# Redesigning a minibinder against NusB

The target is the transcription antitermination protein NusB.

Target sequence: MTTENNKPPVKTANQRGAARLAAVQALYQMDIGGTGVLEVVAEYETHRLGQEIDGETYLKADASWFRSIVAGVVRDQTKIDPLIRQALQDDWSLARVDSTVRAILRAGTFELLERKDVPIAVIVTEYVEIAHAFFQEDEPKLVNAVLDRIAKQVRVPAVK

Starting minibinder: MTPEELLKELLENPGKFTEEELIAIFSGFSLKDKMELRARIVTAVLIAKRNKGKFGGDEKKKKETIRERKRTVHALFQVIKEQQ

Co-folded model of the target and the binder:
Amino acid sequence: MTTENNKPPVKTANQRGAARLAAVQALYQMDIGGTGVLEVVAEYETHRLGQEIDGETYLKADASWFRSIVAGVVRDQTKIDPLIRQALQDDWSLARVDSTVRAILRAGTFELLERKDVPIAVIVTEYVEIAHAFFQEDEPKLVNAVLDRIAKQVRVPAVK
Amino acid sequence: MTPEELLKELLENPGKFTEEELIAIFSGFSLKDKMELRARIVTAVLIAKRNKGKFGGDEKKKKETIRERKRTVHALFQVIKEQQ
């Protein structure tokens, strides 16, 4: 019974969820399209965050969260990618996983490393739900397993 | 047909096109347009999953709409992958 009542309001949580999806899509676009981080961030903040879809306005993505994730993944990729590679173990190569799965794993790993204010369960659940929106097979299970392993490695309680 | 016109049609009538038809249509779009379309359809999947009133409580229509939108995402993935 420790901190669940301290969750942000539902509206703020939905804006962060939209930012996560946008960050995953931006990272995917960079990976397969070769677009630089500054260009992708400018494109998304100008044109893609807050678009109306299916007669609904998806809550406007939190631009600060979006920018933090995309820029942070790029900045810290030499730290992030080895963590993912180790968590995939011998059965997978990071270069051979689906590019969207790779983007999800990079964004999730960034948050596990740098957003200690966000509970592990929230981060893992959000990125697994994103994987479920893209895939119908085993990809969400892979995302769950990899992010859980990384969380256990990087979210170790402090020892005096 | 423009990517915007196709998106509107897919959202309103998700089962209209076979996978073969989707692949043929998508193959005519630029890589940038395919990626943008994929992103928007995935957003529509999440809206359908999270908006409880969207389908008037018709769970069968909700599940079918989600399944068809994800089938479209899969077809886009196949065409994008073939360009790589």
């Amino acid at each position: 019974m420790t901190t669940e009542n301290n969750k942000p309001p539902v509206k703020t949580a939905n804006q962060r969820g939209a930012a996560r999806l946008a960050a995953v899509q931006a990272l995917y676009q960079m990976d397969i399209g070769g677009t630089g981080v500054l260009e992708v961030v400018a494109e998304y903040e100008t044109h893609r965050l807050g678009q109306e879809i299916d007669g609904e306005t998806y809550l406007k993505a939190d631009a600060s969260w979006f920018r933090s994730i995309v820029a942070g993944v790029v900045r810290d990729q030499t730290k992030i990618d080895p963590l993912i590679r180790q968590a995939l173990q011998d059965d997978w190569s990071l270069a051979r996983v689906d590019s969207t799965v790779r983007a999800i794993l990079r964004a999730g790993t960034f948050e596990l490393l740098e957003r200690k204010d966000v509970p592990i369960a929230v981060i893992v659940t959000e990125y697994v739900e994103i994987a479920h929106a893209f895939f119908q097979e085993d990809e969400p299970k892979l995302v769950n397993a990899v992010l859980d392993r990384i969380a256990k490695q990087v979210r170790v309680p402090a020892v005096k | 047909m423009t990517p915007e016109e196709l998106l509107k049609e897919l959202l309103e009538n998700p089962g209209k096109f076979t996978e073969e038809e989707l692949i043929a249509i998508f193959s005519g779009f630029s890589l940038k347009d395919k990626m943008e379309l994929r992103a928007r359809i995935v957003t529509a999947v999440l809206i359908a999953k999270r908006n409880k009133g969207k389908f008037g409580g018709d769970e069968k229509k909700k599940k079918e709409t989600i399944r068809e939108r994800k089938r479209t995402v899969h077809a886009l993935f196949q065409v994008i992958k073939e360009q790589q």

All the structures and binding outcomes here come from computer prediction, not from measurement.

## Helix 3 and the loop that follows it

R50Y + K54Q yields a binder predicted to grip the target far less firmly than the parent, the best design so far. The binder's R50 hydrogen bonds to target Y58, whereas tyrosine only grazes target E129. Binder K54 forms salt bridges with the target's D54 and E56; glutamine still touches both but has no charge to offer them. Either replacement could be responsible.

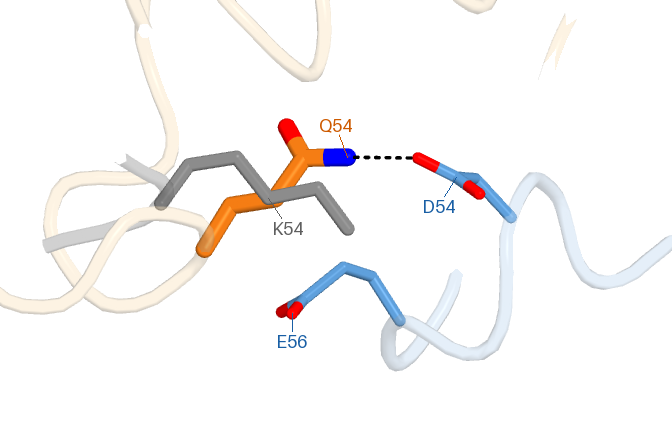
K54Q beside target D54 and E56, with the old side chain in gray, the new one in orange and target residues in blue. Dashes in these pictures mark polar contacts in a single prediction; a bond that most other predictions lack is treated as absent in the text.

The modelled grip of the R50V mutant loosens sharply. Valine makes no lasting contact with the target, so the hydrogen bond to Y58 goes, as does a distant salt bridge between binder K32 and target E43. With tyrosine also faring badly here, arginine's reach or charge probably matters.

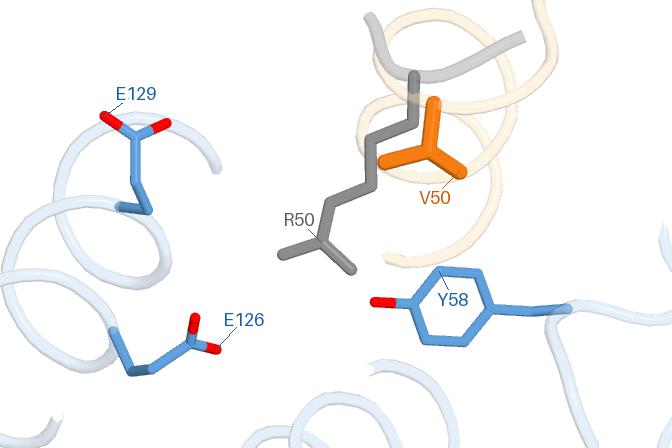
R50V with target Y58, E126 and E129.

For T43L, the predicted change in binding is about nil. The binder's threonine rests against target I53 and Y58, while leucine keeps I53 and trades Y58 for L21. Elsewhere, hydrogen bonds form to target Q25 and Q51, and binder R38 lets go of target Y28. The gains and losses seem to cancel, and T43 stays.

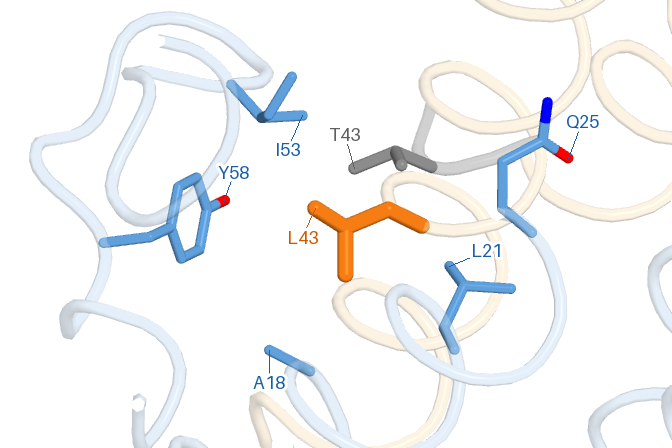
T43L among target A18, L21, Q25, I53 and Y58.

## Along the target's I53 loop

The binder with L11W + R69F is expected to bind much less avidly than the parent. Tryptophan extends the leucine's contact with target D54 to include I53. But binder R69 had a salt bridge to that same aspartate, and phenylalanine finds no stable partner. Leaving the acid with one less positive neighbor is a plausible cost, though the bulky tryptophan may share the blame.

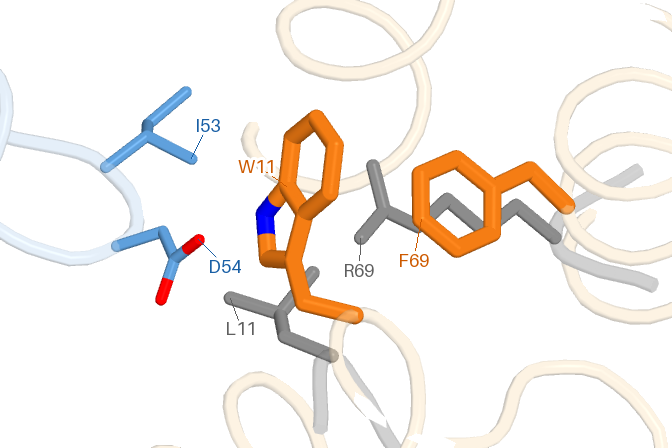
L11W + R69F near target I53 and D54.

The A44E + I47Y mutant's computed grip is looser than before. Glutamate reaches further than alanine, lying against target I53 and hydrogen bonding to Y58. Binder I47 nestles against the target's I53, E56 and Y58; tyrosine keeps Y58 and hydrogen bonds to E56, but gives up I53. Binder T43 also loses its hold on this loop. The new polar contacts apparently do not repay the lost packing.

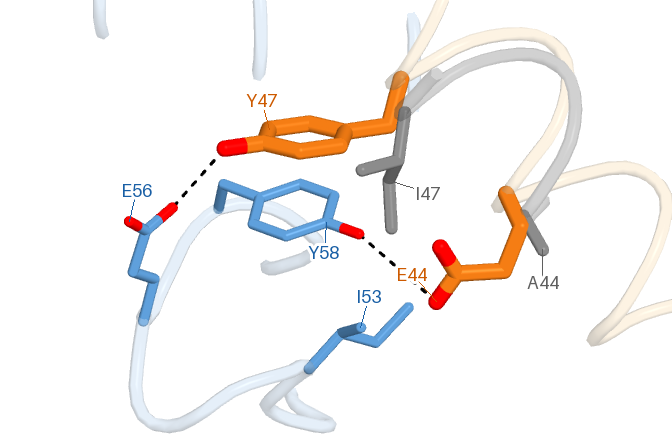
A44E + I47Y with target I53, E56 and Y58.

## The first half of helix 3

K32N yields a binder predicted to hold the target about as firmly as the parent. The binder's lysine pairs with target E43 but also sits near the positive target R48. Asparagine engages neither, so an attraction and a repulsion vanish together, which may be why little changes.

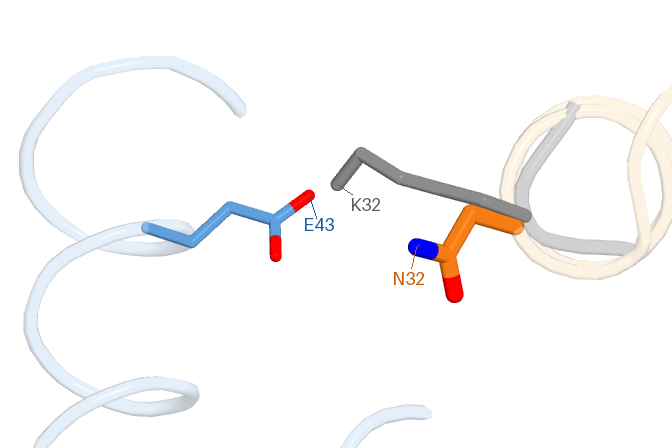
K32N and target E43.

With L11N + R40N, the predicted grip loosens. Binder L11 leans on target D54, which asparagine hardly reaches. At binder position 40, asparagine touches target I53 just as arginine did. Thinner packing or the loss of a positive charge near an acidic loop could explain the result, and the pair does not separate the two.

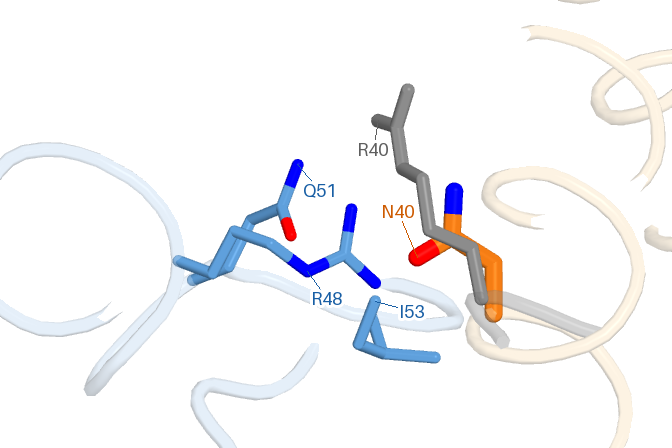
R40N with target R48, Q51 and I53.

The computed effect of K32Q on binding is negligible. Glutamine turns the salt bridge with target E43 into a neutral hydrogen bond and removes the like charge near target R48. As with asparagine, the lysine looks dispensable. No mutant has displaced the starting design as parent.

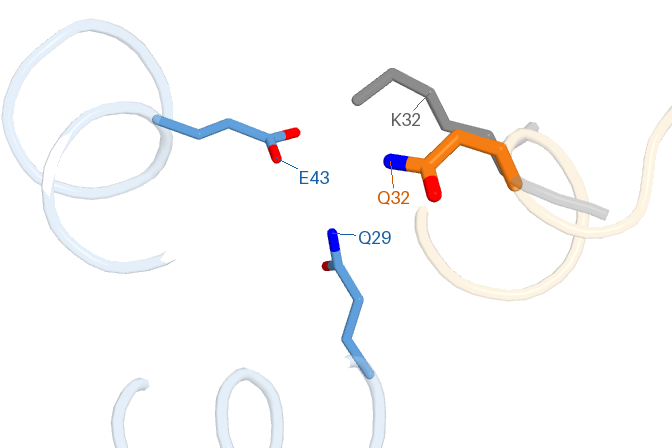
K32Q with target Q29 and E43.

## Helix 4 and its neighbors on helix 3

The binder with F77K should, by prediction, bind more avidly than the parent. Phenylalanine on helix 4 lies against target D98, a poor match between a greasy ring and a charged carboxylate. Lysine forms a salt bridge with it, which likely outweighs the loss of binder R38's hydrogen bond to target Y28. This mutant becomes the parent.

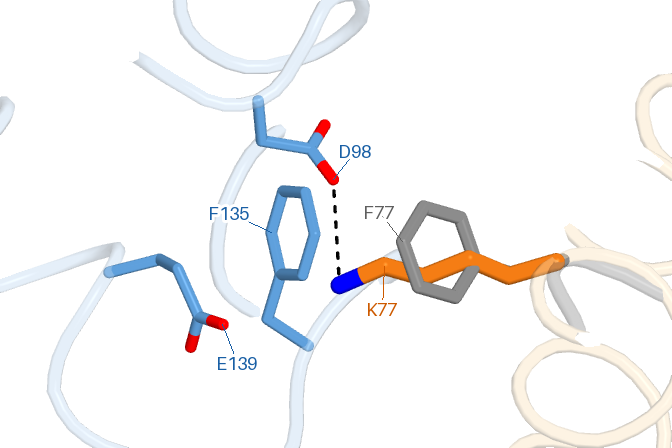
F77K with target D98, F135 and E139.

On this new background, the K32Q mutant's modelled grip is hardly tighter or looser than before. The binder's lysine now only brushes target E43, and glutamine makes glancing contact with target Q29, E43 and R48. Neither side chain seems to bear much load, and K32 remains.

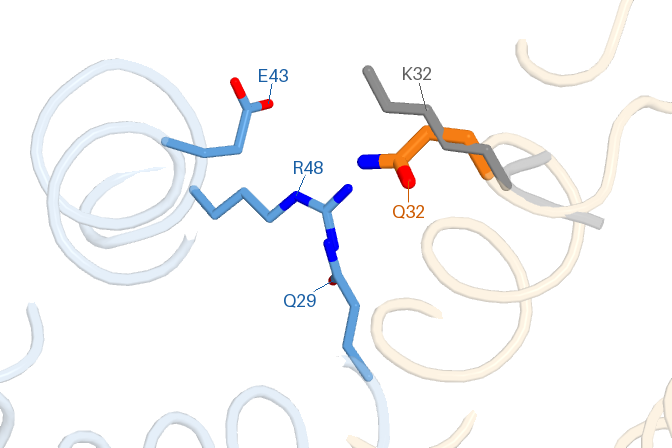
K32Q among target Q29, E43 and R48.

L46Y yields a binder predicted to grip more firmly than the parent. Leucine touches target L21 and A133. Tyrosine keeps both, adds G17 and I130, and hydrogen bonds to the backbone of G17. Glycine has no side chain, which probably leaves room for a long ring with a polar tip. Nearby, binder T43 gains contact with target L21 and a hydrogen bond to Q25. L46Y joins F77K in the parent.

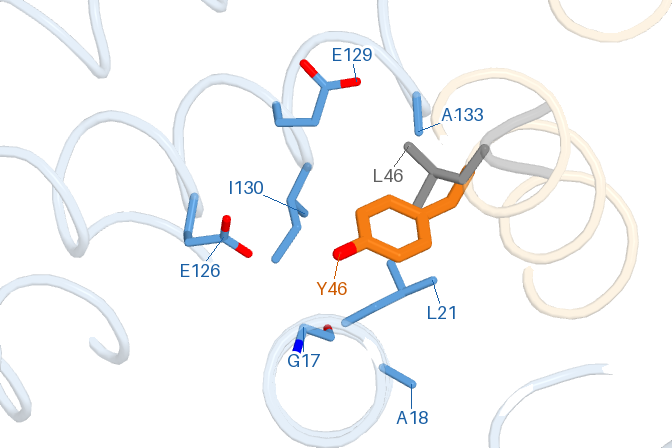
L46Y surrounded by target G17, A18, L21, E126, E129, I130 and A133.

## The patch around target Y28 and its edges

The computed grip of the M35F + R69L mutant loosens greatly. Methionine sits on target Y28, Q29 and I32, and phenylalanine shifts from I32 to G33. Leucine at binder position 69 drops the salt bridge to target D54 and offers no steady contact in return. The hydrogen bonds from binder T43 and Y46 disappear too. Both mutants that remove R69 fare very poorly, although each carries a second replacement.

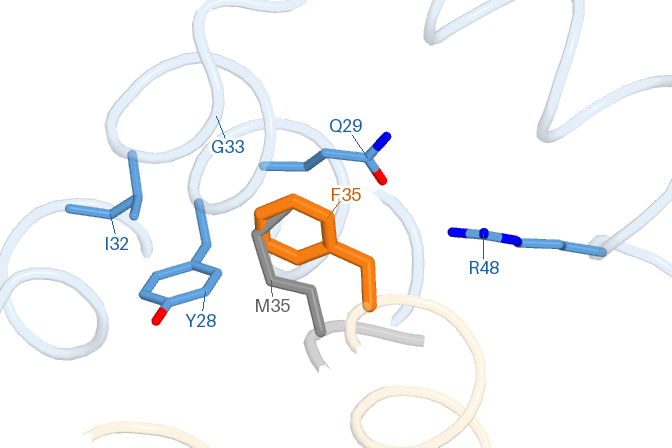
M35F with target Y28, Q29, I32, G33 and R48.

For M35F alone, the predicted change in binding is a decrease. The ring covers target Y28, Q29, I32 and G33, more than methionine does, yet binder Y46 loses its hydrogen bond to target G17. Perhaps the rigid ring disturbs how the helix sits. The drop is milder than with M35F + R69L, which suggests that losing R69 has a cost of its own.

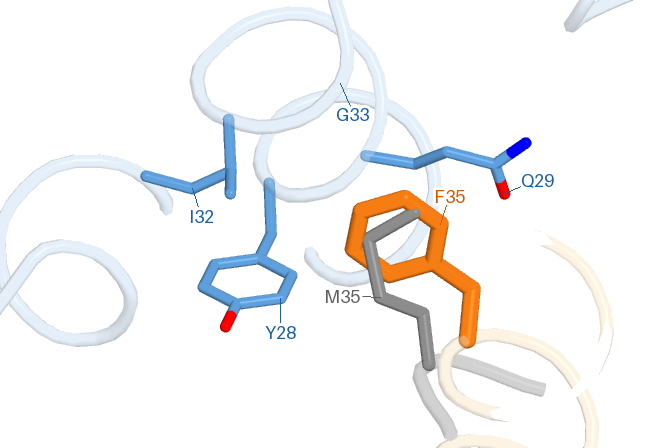
M35F against target Y28, Q29, I32 and G33.

The binder with M35F + R38L is expected to bind more avidly than the parent. F35 touches the same target residues as in the single mutant. Binder R38 lay against target Y28 and F134 and hydrogen bonded to T100, while the shorter leucine touches only Y28. Helix 4 takes over: binder V73 meets target F134, and K77 reaches target T100 and F135.

Since M35F alone is unfavorable, R38L makes the difference in this pairing, possibly by clearing a bulky, charged side chain from between aromatic rings and away from the positive K77. How it would fare without F35 is unknown. Both replacements are carried forward.

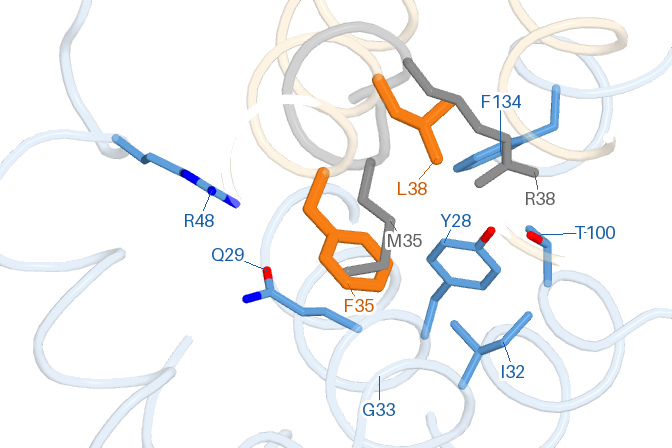
M35F + R38L with target Y28, Q29, I32, G33, R48, T100 and F134.

The E36Q + Q84N mutant's predicted grip is about the same as before. Binder E36 only skims the target's H47 and R48 in this parent, and glutamine settles against R48. At the binder's C terminus, asparagine touches target I32 as glutamine did. These conservative replacements change little and are not kept.

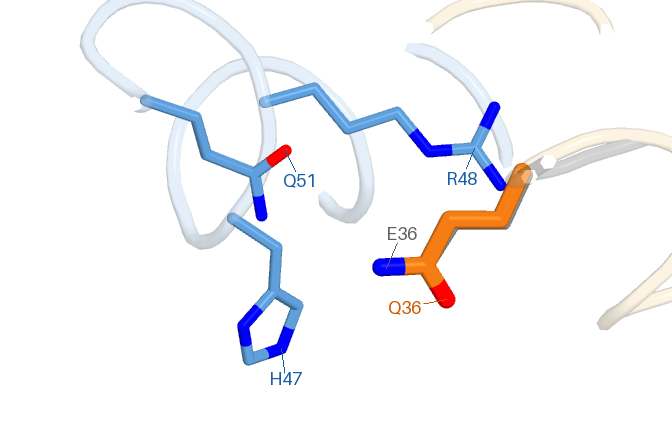
E36Q with target H47, R48 and Q51.

## The whole interface

The best design carries M35F + R38L + L46Y + F77K. It is predicted to bind far better than the starting minibinder, with a confidently modelled interface.

Final sequence: MTPEELLKELLENPGKFTEEELIAIFSGFSLKDKFELLARIVTAVYIAKRNKGKFGGDEKKKKETIRERKRTVHALKQVIKEQQ

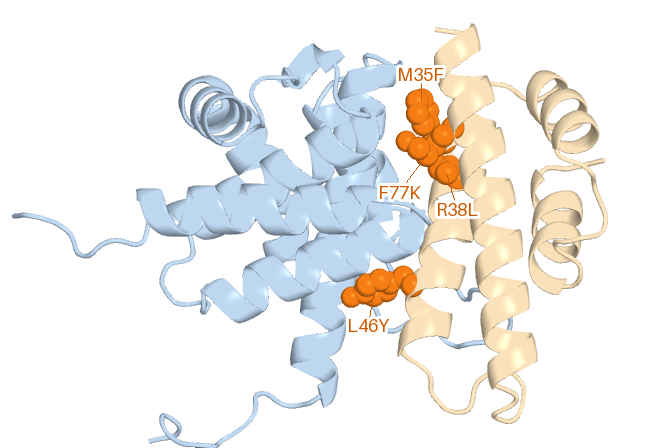
The final complex, with the target in pale blue, the binder in pale orange and side chains that differ from the start as orange spheres.

The predictions favor a largely nonpolar face on binder helix 3. Position 46 suits a tyrosine reaching across target G17, L21 and A133, though its hydrogen bond to G17 does not persist in the final model. Over target Y28, phenylalanine at binder position 35 works with leucine at 38, but not with arginine there. Binder V42, V45 and V73 supply further packing on target A133 and F134, although no mutant tests them.

Around that core, the predictions favor positive side chains facing the target's acids: binder K77 at D98, R69 at D54 and, less certainly, K54 at D54 and E56. Arginine is also preferred at binder position 50, even though it has no steady contact in the final model. Binder position 32 tolerates neutral polar residues, 43 accepts leucine in the starting design, and 36 and 84 take conservative replacements together.

The models argue against a hydrophobic residue at binder position 50 or 69, and against phenylalanine facing target D98. The paired replacements at 44 and 47, and at 11 and 40, also weaken predicted binding, so the packing along the target's I53 loop is best preserved.